# Tuning a minibinder against a Paenibacillus XRE family regulator

The target, an XRE family transcriptional regulator from Paenibacillus (possibly one domain of it): MEEEEFYQWLGQYVKNIRKQRNKTQVEISSIFRLSRSSLANIETGRHRISCYTLYELLCALDHPFNDVLDSIPTLPK

The starting binder, 86 residues long: MKITRREKFIDEMYDQVVENAERRIEEFERKGDKSEEAKREVVRKVRAVLLFAFLLFKDFPSEIRKFLRSKRFRRLLRKLKKIEKS

This is the structural model for those sequences.
């Protein structure tokens, strides 16, 4: 998996969690001291979400990190 | 202590990565299906989880180095290699 594809997938995953919680980008960014634009760029994969930001986001949204690990796409060889 | 807390979150995430990979291998070992397809599937899934961790933590090279040197990670790799060769 290419790094760009990885962050595009992860950003979309984060976006899906936020939408499942019925939260806007503004609501989430205010909790984490992120700008709304930074969150938008993370969700599209233009910005690489940091490990710490991902950890805090998952904790705040009560989403287990293991569920992210279980969802990682596998590529057939 | 603040530095220690940041280091603990990385350790916590690494532990979950290893636990996820270990559970996948343990489930494979418990199941009766030892076909080449089953072996390839568990190897692929474990590799995907490990690749995910390395990409996510690449900005923490000292933490990656500690993870690579850990007895738990080395044991995980040995189990994975045994599945590939069996």
């Amino acid at each position: 998996m290419e790094e760009e594809e990885f962050y595009q997938w992860l950003g979309q995953y984060v976006k899906n969690i936020r939408k499942q919680r019925n939260k806007t980008q503004v609501e989430i960014s205010s909790i984490f001291r992120l700008s709304r634009s930074s969150l938008a760029n993370i969700e599209t994969g233009r910005h690489r979400i940091s490990c710490y930001t991902l950890y805090e986001l998952l904790c705040a949204l009560d989403h287990p990190f293991n569920d992210v690990l279980d969802s990682i796409p596998t590529l057939p060889k | 202590m603040k530095i220690t807390r940041r280091e603990k979150f990385i350790d916590e995430m690494y532990d979950q990565v290893v636990e996820n990979a270990e559970r996948r291998i343990e489930e494979f070992e418990r199941k009766g299906d030892k076909s080449e397809e089953a072996k390839r599937e568990v190897v692929r899934k474990v590799r995907a989880v490990l690749l995910f961790a390395f990409l996510l933590f690449k900005d923490f090279p000292s933490e990656i180095r500690k993870f690579l040197r850990s007895k738990r990670f080395r044991r995980l790799l040995r189990k994975l290699k045994k599945i590939e060769k069996s």

The site combines the target's N-terminal helix (Glu3, Phe6, Tyr7, Leu10), a helical stretch from Cys51 to Tyr55, and the region from Phe65 to Thr74. Binder helix 1 runs along target Tyr55, Phe65, Asn66 and Asp70, while helix 2 reaches target Phe6, Cys51 and Thr74.

Nothing here was measured: all structures and effects come from a prediction model. Each variant mutates the template, meaning the best binder up to that point, and is compared with it.

## 1. K58R

Binder Lys58, at the end of helix 2, forms a salt bridge with target Glu3 and sits near the like charge of target Arg48. Predicted affinity is essentially unchanged with arginine, so lysine stays. Arginine keeps the bridge, hydrogen bonds to target Tyr7 and lies against both Tyr7 and Arg48. Lingering repulsion may offset the additions.

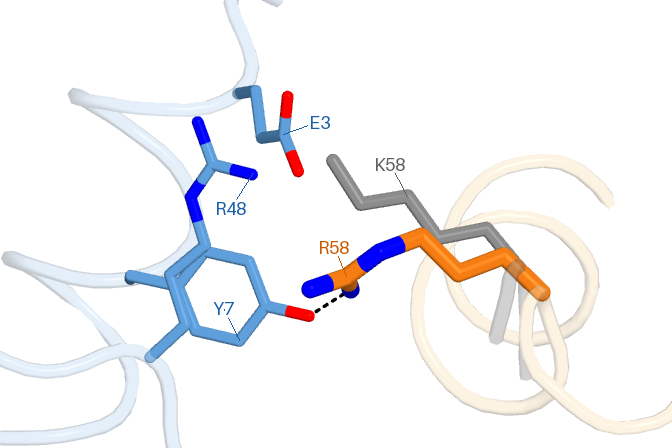
K58R beside target Glu3, Tyr7 and Arg48, with the old side chain gray, the new one orange and target residues blue. Throughout, dashed lines are the polar contacts of just the one model drawn; the description keeps to bonds found in a majority of the models.

## 2. F52Y

Binder Phe52, in helix 2, nestles among target Phe6, Leu10, Phe65, Val68, Leu69 and Ile72. The tyrosine variant is superior by the score and becomes the template. Its ring now meets target Met1, Phe6 and Ile72, with a hydrogen bond to the Met1 backbone. Binder Leu56 gains target Phe6 and Tyr7 while losing Cys51. The benefit may lie in this repacking as much as in the new bond.

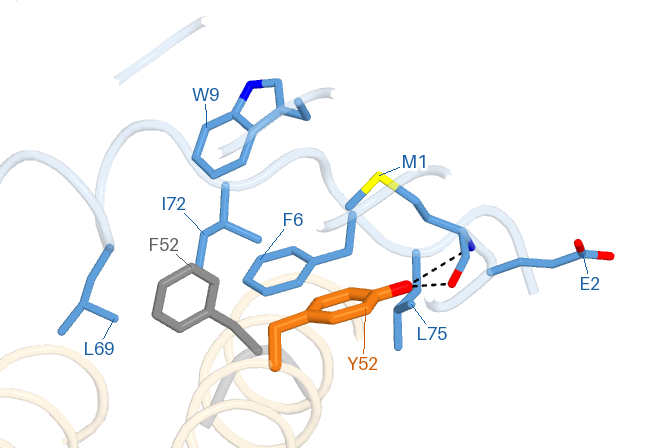
F52Y with target Met1, Phe6, Leu69 and Ile72.

## 3. Q16M + L56V

Binder Gln16, in helix 1, rests on target Phe65 and hydrogen bonds to the Asn66 backbone. Binder Leu56, in helix 2, contacts target Phe6, Tyr7, Leu54 and Phe65. Predicted affinity decreases sharply, and the model cannot place the binder reliably. Methionine lacks glutamine's amide and valine has less reach than leucine, so either could be responsible.

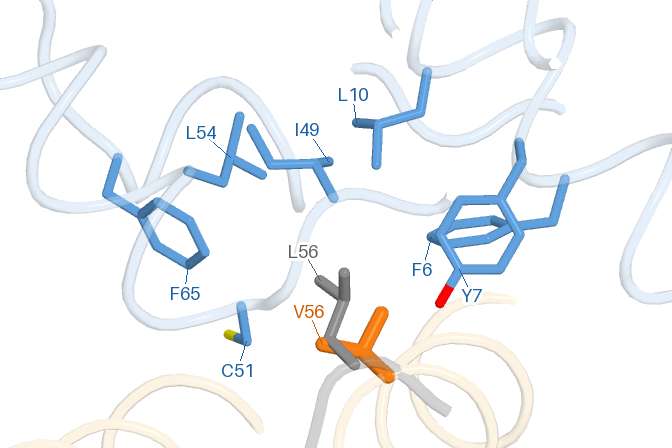
L56V facing target Phe6, Tyr7, Leu54 and Phe65.

## 4. M13E

Binder Met13, in helix 1, lies against target Tyr55 and Phe65. The glutamate variant is far inferior by the score, with no dependable binding mode. The likely cause is the cost of stripping water from a carboxylate to bury it against aromatic rings.

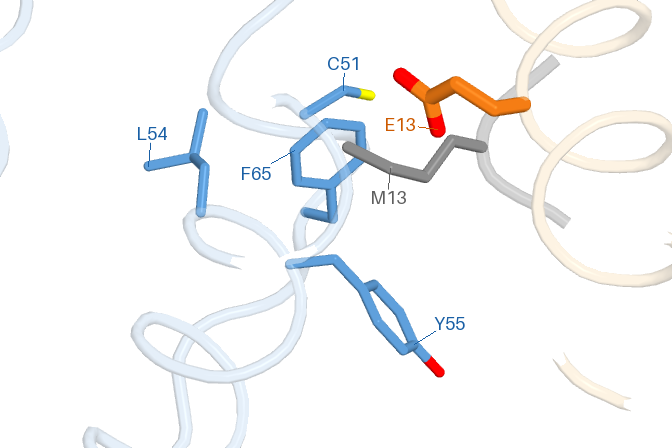
M13E near target Cys51, Leu54, Tyr55 and Phe65.

## 5. E12P

Binder Glu12 hydrogen bonds from helix 1 to target Tyr55. With proline, the modelled interface deteriorates. Position 12 loses its hold on the target, and binder Leu56 leaves target Tyr7. Proline cannot replace the side-chain bond and probably also strains the helix.

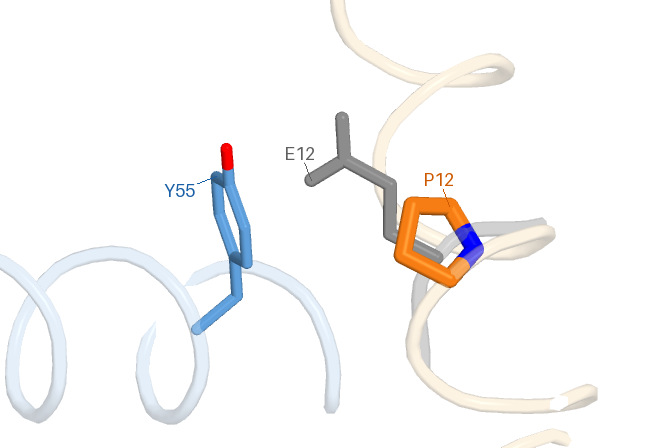
E12P next to target Tyr55.

## 6. K45W + R47L

In helix 2, binder Lys45 hydrogen bonds to the backbone of target Asp70 and Ile72, while Arg47 has no lasting contact. Predicted affinity decreases. Trp45 only grazes target Leu69 and Asp70, and Leu47 remains uninvolved. Losing an amine suited to backbone carbonyls is the likelier cause, though the mutations are not separated.

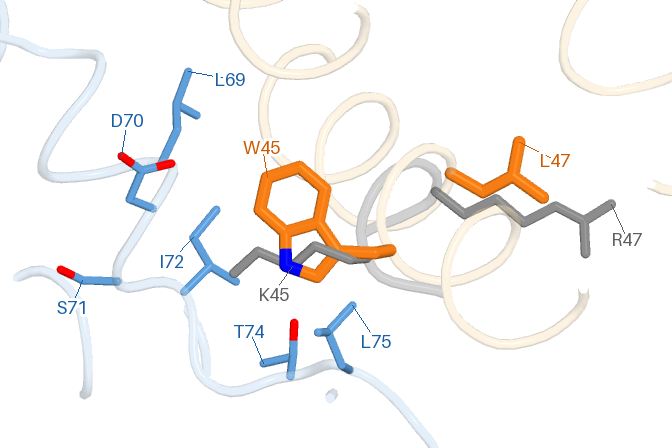
K45W + R47L with target Leu69, Asp70, Ile72 and Thr74.

## 7. N20T + K45Y

Binder Asn20, in helix 1, hydrogen bonds to target Asn66 and Asp70 and touches Leu69, while Lys45 binds the nearby target backbone. The modelled interface deteriorates badly, leaving the binder's position uncertain. Threonine is short and tyrosine bulky and uncharged, so together they may dismantle the polar network around target Asp70.

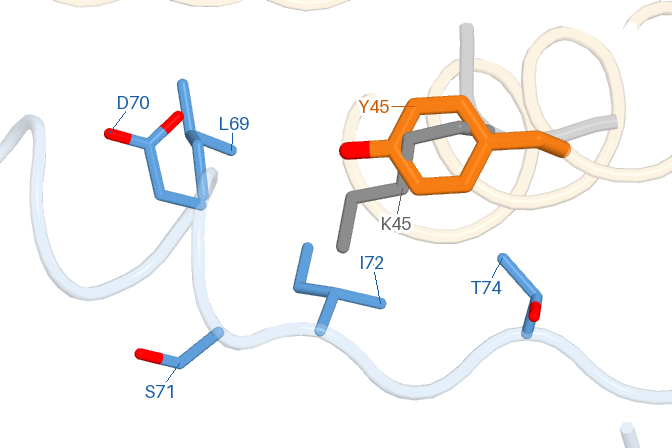
K45Y by target Leu69, Asp70, Ser71 and Ile72.

## 8. R44T + A48N

In helix 2, binder Arg44 brushes target Thr74, Leu75 and Pro76, and Ala48 brushes target Ile72, Pro73 and Thr74. The variant is inferior by the score. Yet Thr44 settles against target Thr74, and Asn48 hydrogen bonds to the Pro73 backbone. These contacts don't explain the loss, though both new residues are poorer helix formers.

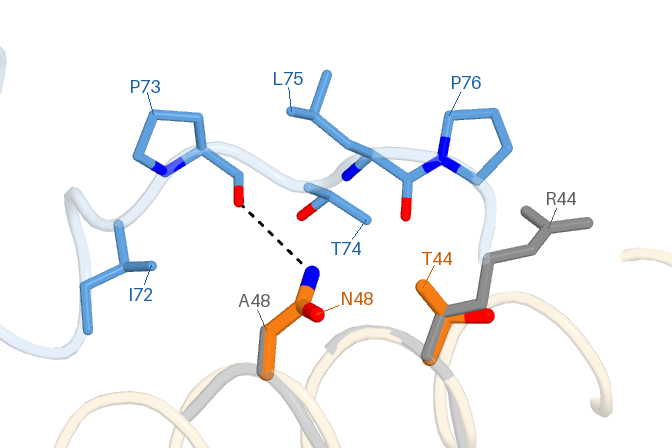
R44T + A48N along the target loop from Ile72 to Pro76.

## 9. N20D + Y52M

Binder Asn20 bonds to target Asn66 and Asp70, and binder Tyr52 engages target Met1, Phe6 and Ile72. A large decrease in predicted affinity follows, and no trustworthy complex emerges. Aspartate would put a negative charge beside target Asp70, a plausible source of repulsion, but methionine's share is unknown.

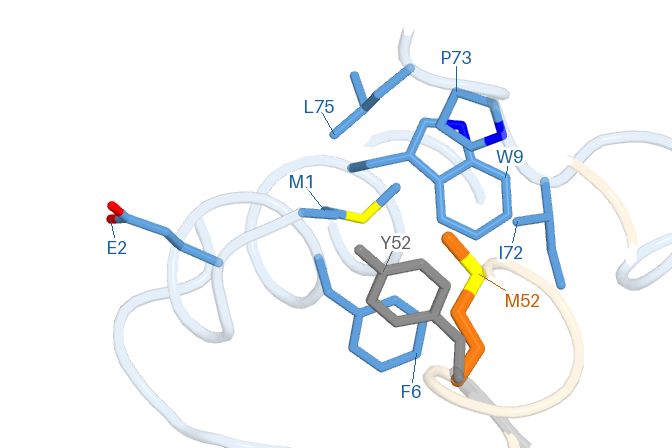
Y52M among target Met1, Phe6 and Ile72.

## 10. Q16T + R23Y

On helix 1, binder Gln16 contacts target Phe65 and the Asn66 backbone, and Arg23 forms a salt bridge with target Asp70. By the score this pair is far inferior, and the model finds no convincing placement. Threonine is probably too short to replace glutamine, and tyrosine cannot supply arginine's charge. Either may matter.

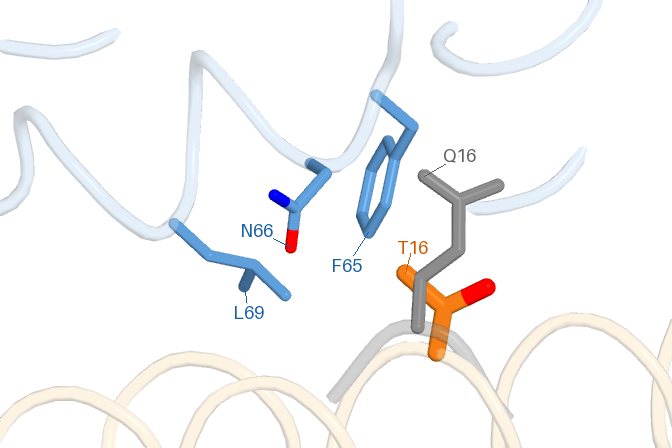
Q16T opposite target Phe65, Asn66 and Leu69.

## 11. R47E + F57P

Binder Arg47 is clear of the target, while Phe57, late in helix 2, covers target Cys51. The modelled interface deteriorates severely. Glu47 stays clear and Pro57 hardly reaches Cys51. Binder Gln16 and Tyr52 lose their bonds to the target backbone, although binder Arg6 gains target Tyr52. Proline may distort the helix end, but the charge reversal could also contribute.

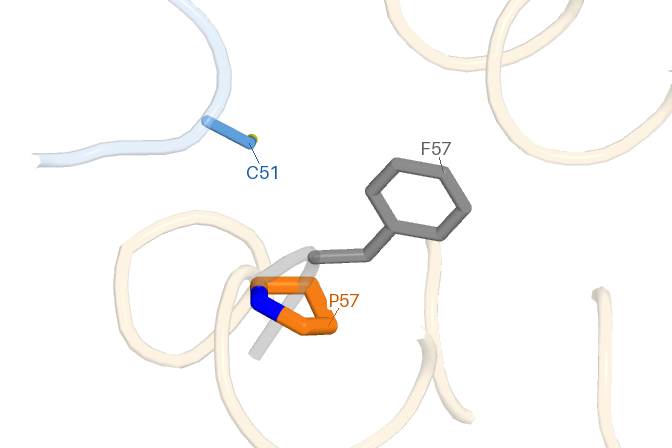
F57P beside target Cys51.

## 12. Y52A

Binder Tyr52 touches target Met1, Phe6 and Ile72 and bonds to the Met1 backbone. Alanine leaves predicted affinity about level, and the template is retained. Ala52 touches only target Phe6, while the backbone of binder Leu55 hydrogen bonds to target Tyr7. So neither the ring nor the Met1 bond appears essential. Tyrosine's earlier gain may instead reflect removing phenylalanine from a spot where it fitted imperfectly.

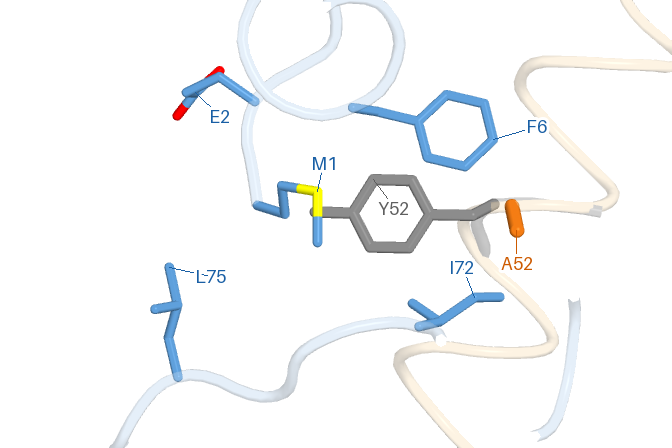
Y52A with target Met1, Phe6 and Ile72.

## 13. E26D + D33R

Neither binder Glu26, in helix 1, nor Asp33, in the following loop, makes a persistent target contact. The modelled interface improves, and this variant becomes the template. Both new residues also stay off the target. However, binder Lys45 gains a bond to the target Leu69 backbone and contact with Asp70, and binder Val49 now meets Leu69. The effect seems indirect, perhaps through helix positioning or added positive charge, and neither mutation can be credited alone.

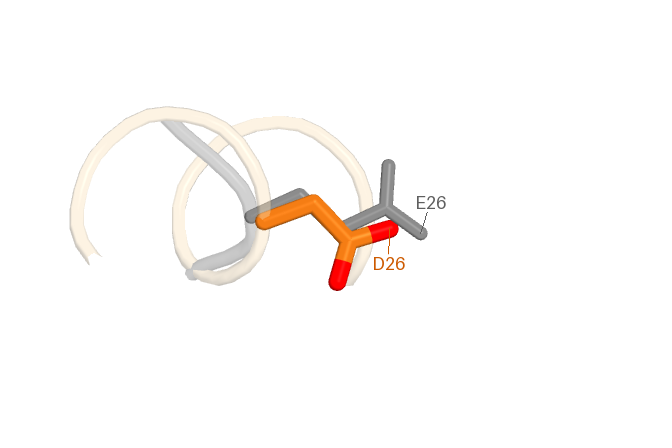
E26D, with no target residue near enough to be drawn.

## 14. F9A + Y52F

Binder Phe9, in helix 1, lies across target Cys51, Tyr52 and Tyr55, while the binder's own Tyr52 contacts target Met1, Phe6 and Ile72. Predicted affinity decreases. Ala9 keeps the target tyrosines but loses Cys51. Phe52 returns to its original hydrophobic pocket, and binder Leu55 and Leu56 lose their packing against target Tyr7. Since phenylalanine at 52 already fared worse than tyrosine, the cost of F9A is unclear.

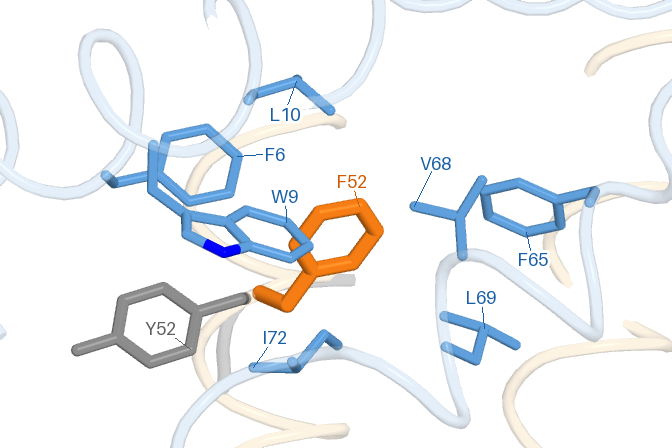
Y52F amid target Phe6, Leu10, Phe65, Val68, Leu69 and Ile72.

## 15. F57Y

Binder Phe57 presses against target Cys51. Tyrosine here is far inferior by the score. The ring still meets Cys51, but binder Arg23, Lys45 and Tyr52 lose hydrogen bonds to target Asn66, Leu69 and Met1, respectively. The local contact doesn't account for so large a drop. Possibly the hydroxyl is poorly accommodated and shifts the binder.

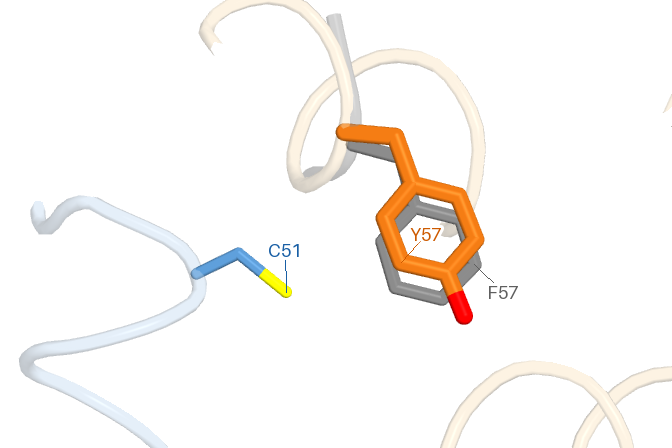
F57Y against target Cys51.

## 16. Q16E + D59E

Binder Gln16 contacts target Phe65 and the Asn66 backbone, while Asp59, in the loop after helix 2, has no stable partner on the target. The modelled interface holds steady, and neither mutation is kept. Glu16 preserves glutamine's contacts, presumably because it has the same length and a carbonyl-like acceptor. Glu59 just skims target Ser50.

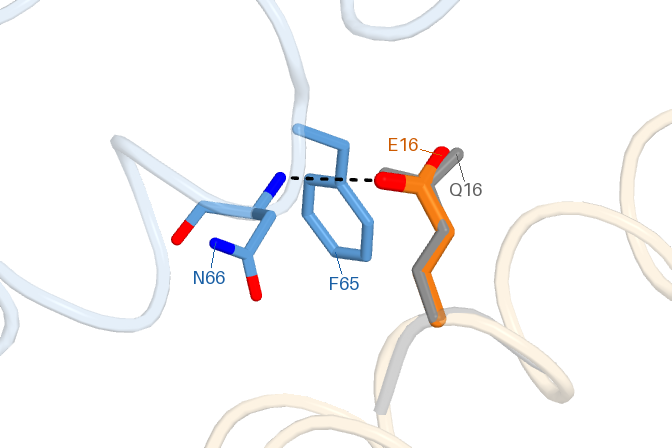
Q16E near target Phe65 and Asn66.

## 17. Q16E + V49L

Binder Gln16 again starts against target Phe65 and Asn66, and Val49, in helix 2, touches target Leu69. Predicted affinity decreases steeply. Both replacements keep their contacts, but binder Lys45 loses its packing on target Asp70, Tyr52 its bond to target Met1, and Leu55 its contact with target Tyr7. Because Glu16 was tolerated alongside D59E, suspicion falls on the larger leucine displacing helix 2.

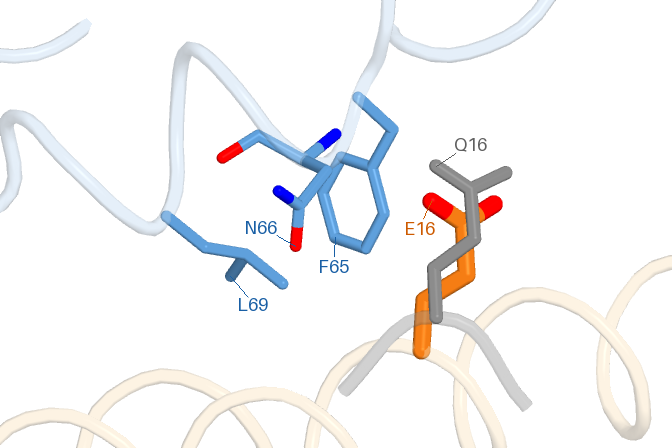
Q16E with target Phe65, Asn66 and Leu69.

## 18. F60L

Binder Phe60, in the loop after helix 2, makes only glancing contact with target Cys51. With leucine, the modelled interface deteriorates greatly. That faint contact persists, yet binder Lys45 and Val49 let go of target Leu69, and Lys45 stops packing against Asp70. The ring may be supporting the binder's own fold and thereby positioning helix 2.

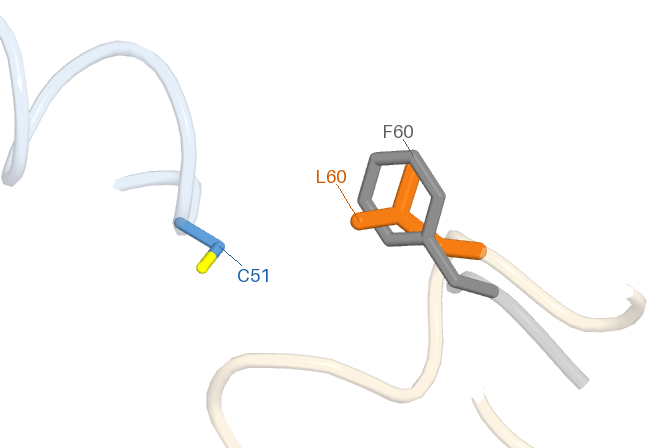
F60L close to target Cys51.

## 19. V49L

Binder Val49, which sits against target Leu69, is now mutated alone. The variant is inferior by the score. Leucine still meets Leu69, but binder Tyr52 loses its bond to target Met1, and binder Leu55 trades packing on target Tyr7 for a backbone hydrogen bond. This supports the idea that extra bulk nudges helix 2. The drop is smaller than with Q16E added, so glutamate may not be harmless in every context.

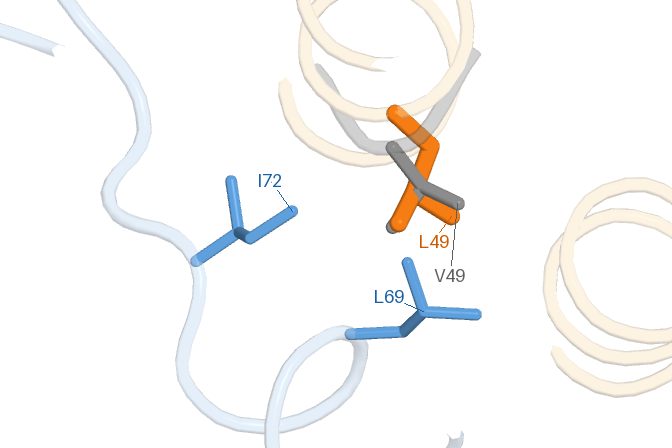
V49L next to target Leu69 and Ile72.

## What this target wants from a binder

The best design carries E26D + D33R + F52Y. It is far superior to the start by the score, and its interface is predicted with confidence.

Its sequence: MKITRREKFIDEMYDQVVENAERRIDEFERKGRKSEEAKREVVRKVRAVLLYAFLLFKDFPSEIRKFLRSKRFRRLLRKLKKIEKS

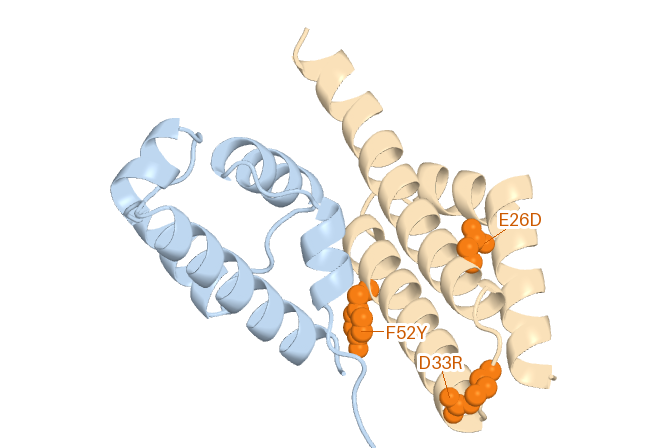
The final complex, with the target pale blue, the binder pale orange and side chains that differ from the start as orange spheres.

The predictions favor a hydrophobic center, with binder Phe9, Met13, Val17, Leu55, Leu56 and Phe57 covering target Phe6, Tyr7, Cys51, Tyr55, Phe65 and Leu69. Single mutations give the clearest preferences: methionine over glutamate at binder position 13, phenylalanine over tyrosine at 57, and valine over leucine at 49. At 52, tyrosine beats phenylalanine, although alanine does about as well.

Around that center, they favor matched polar groups. Binder Glu12 bonds to target Tyr55, and a positive residue at 58 pairs with target Glu3. Binder Gln16, Asn20, Arg23, Arg24 and Lys45 engage target Asn66, Asp70 and the neighboring backbone. Evidence for this last group comes from paired mutations, and Arg24 was never varied.

The models argue against buried charge, prolines in the contact helices, and aromatics in place of the positive residues facing target Asp70. They also favor keeping binder Phe60 and the Asp26/Arg33 pair, which show that residues with little or no target contact can still shape the predicted fit.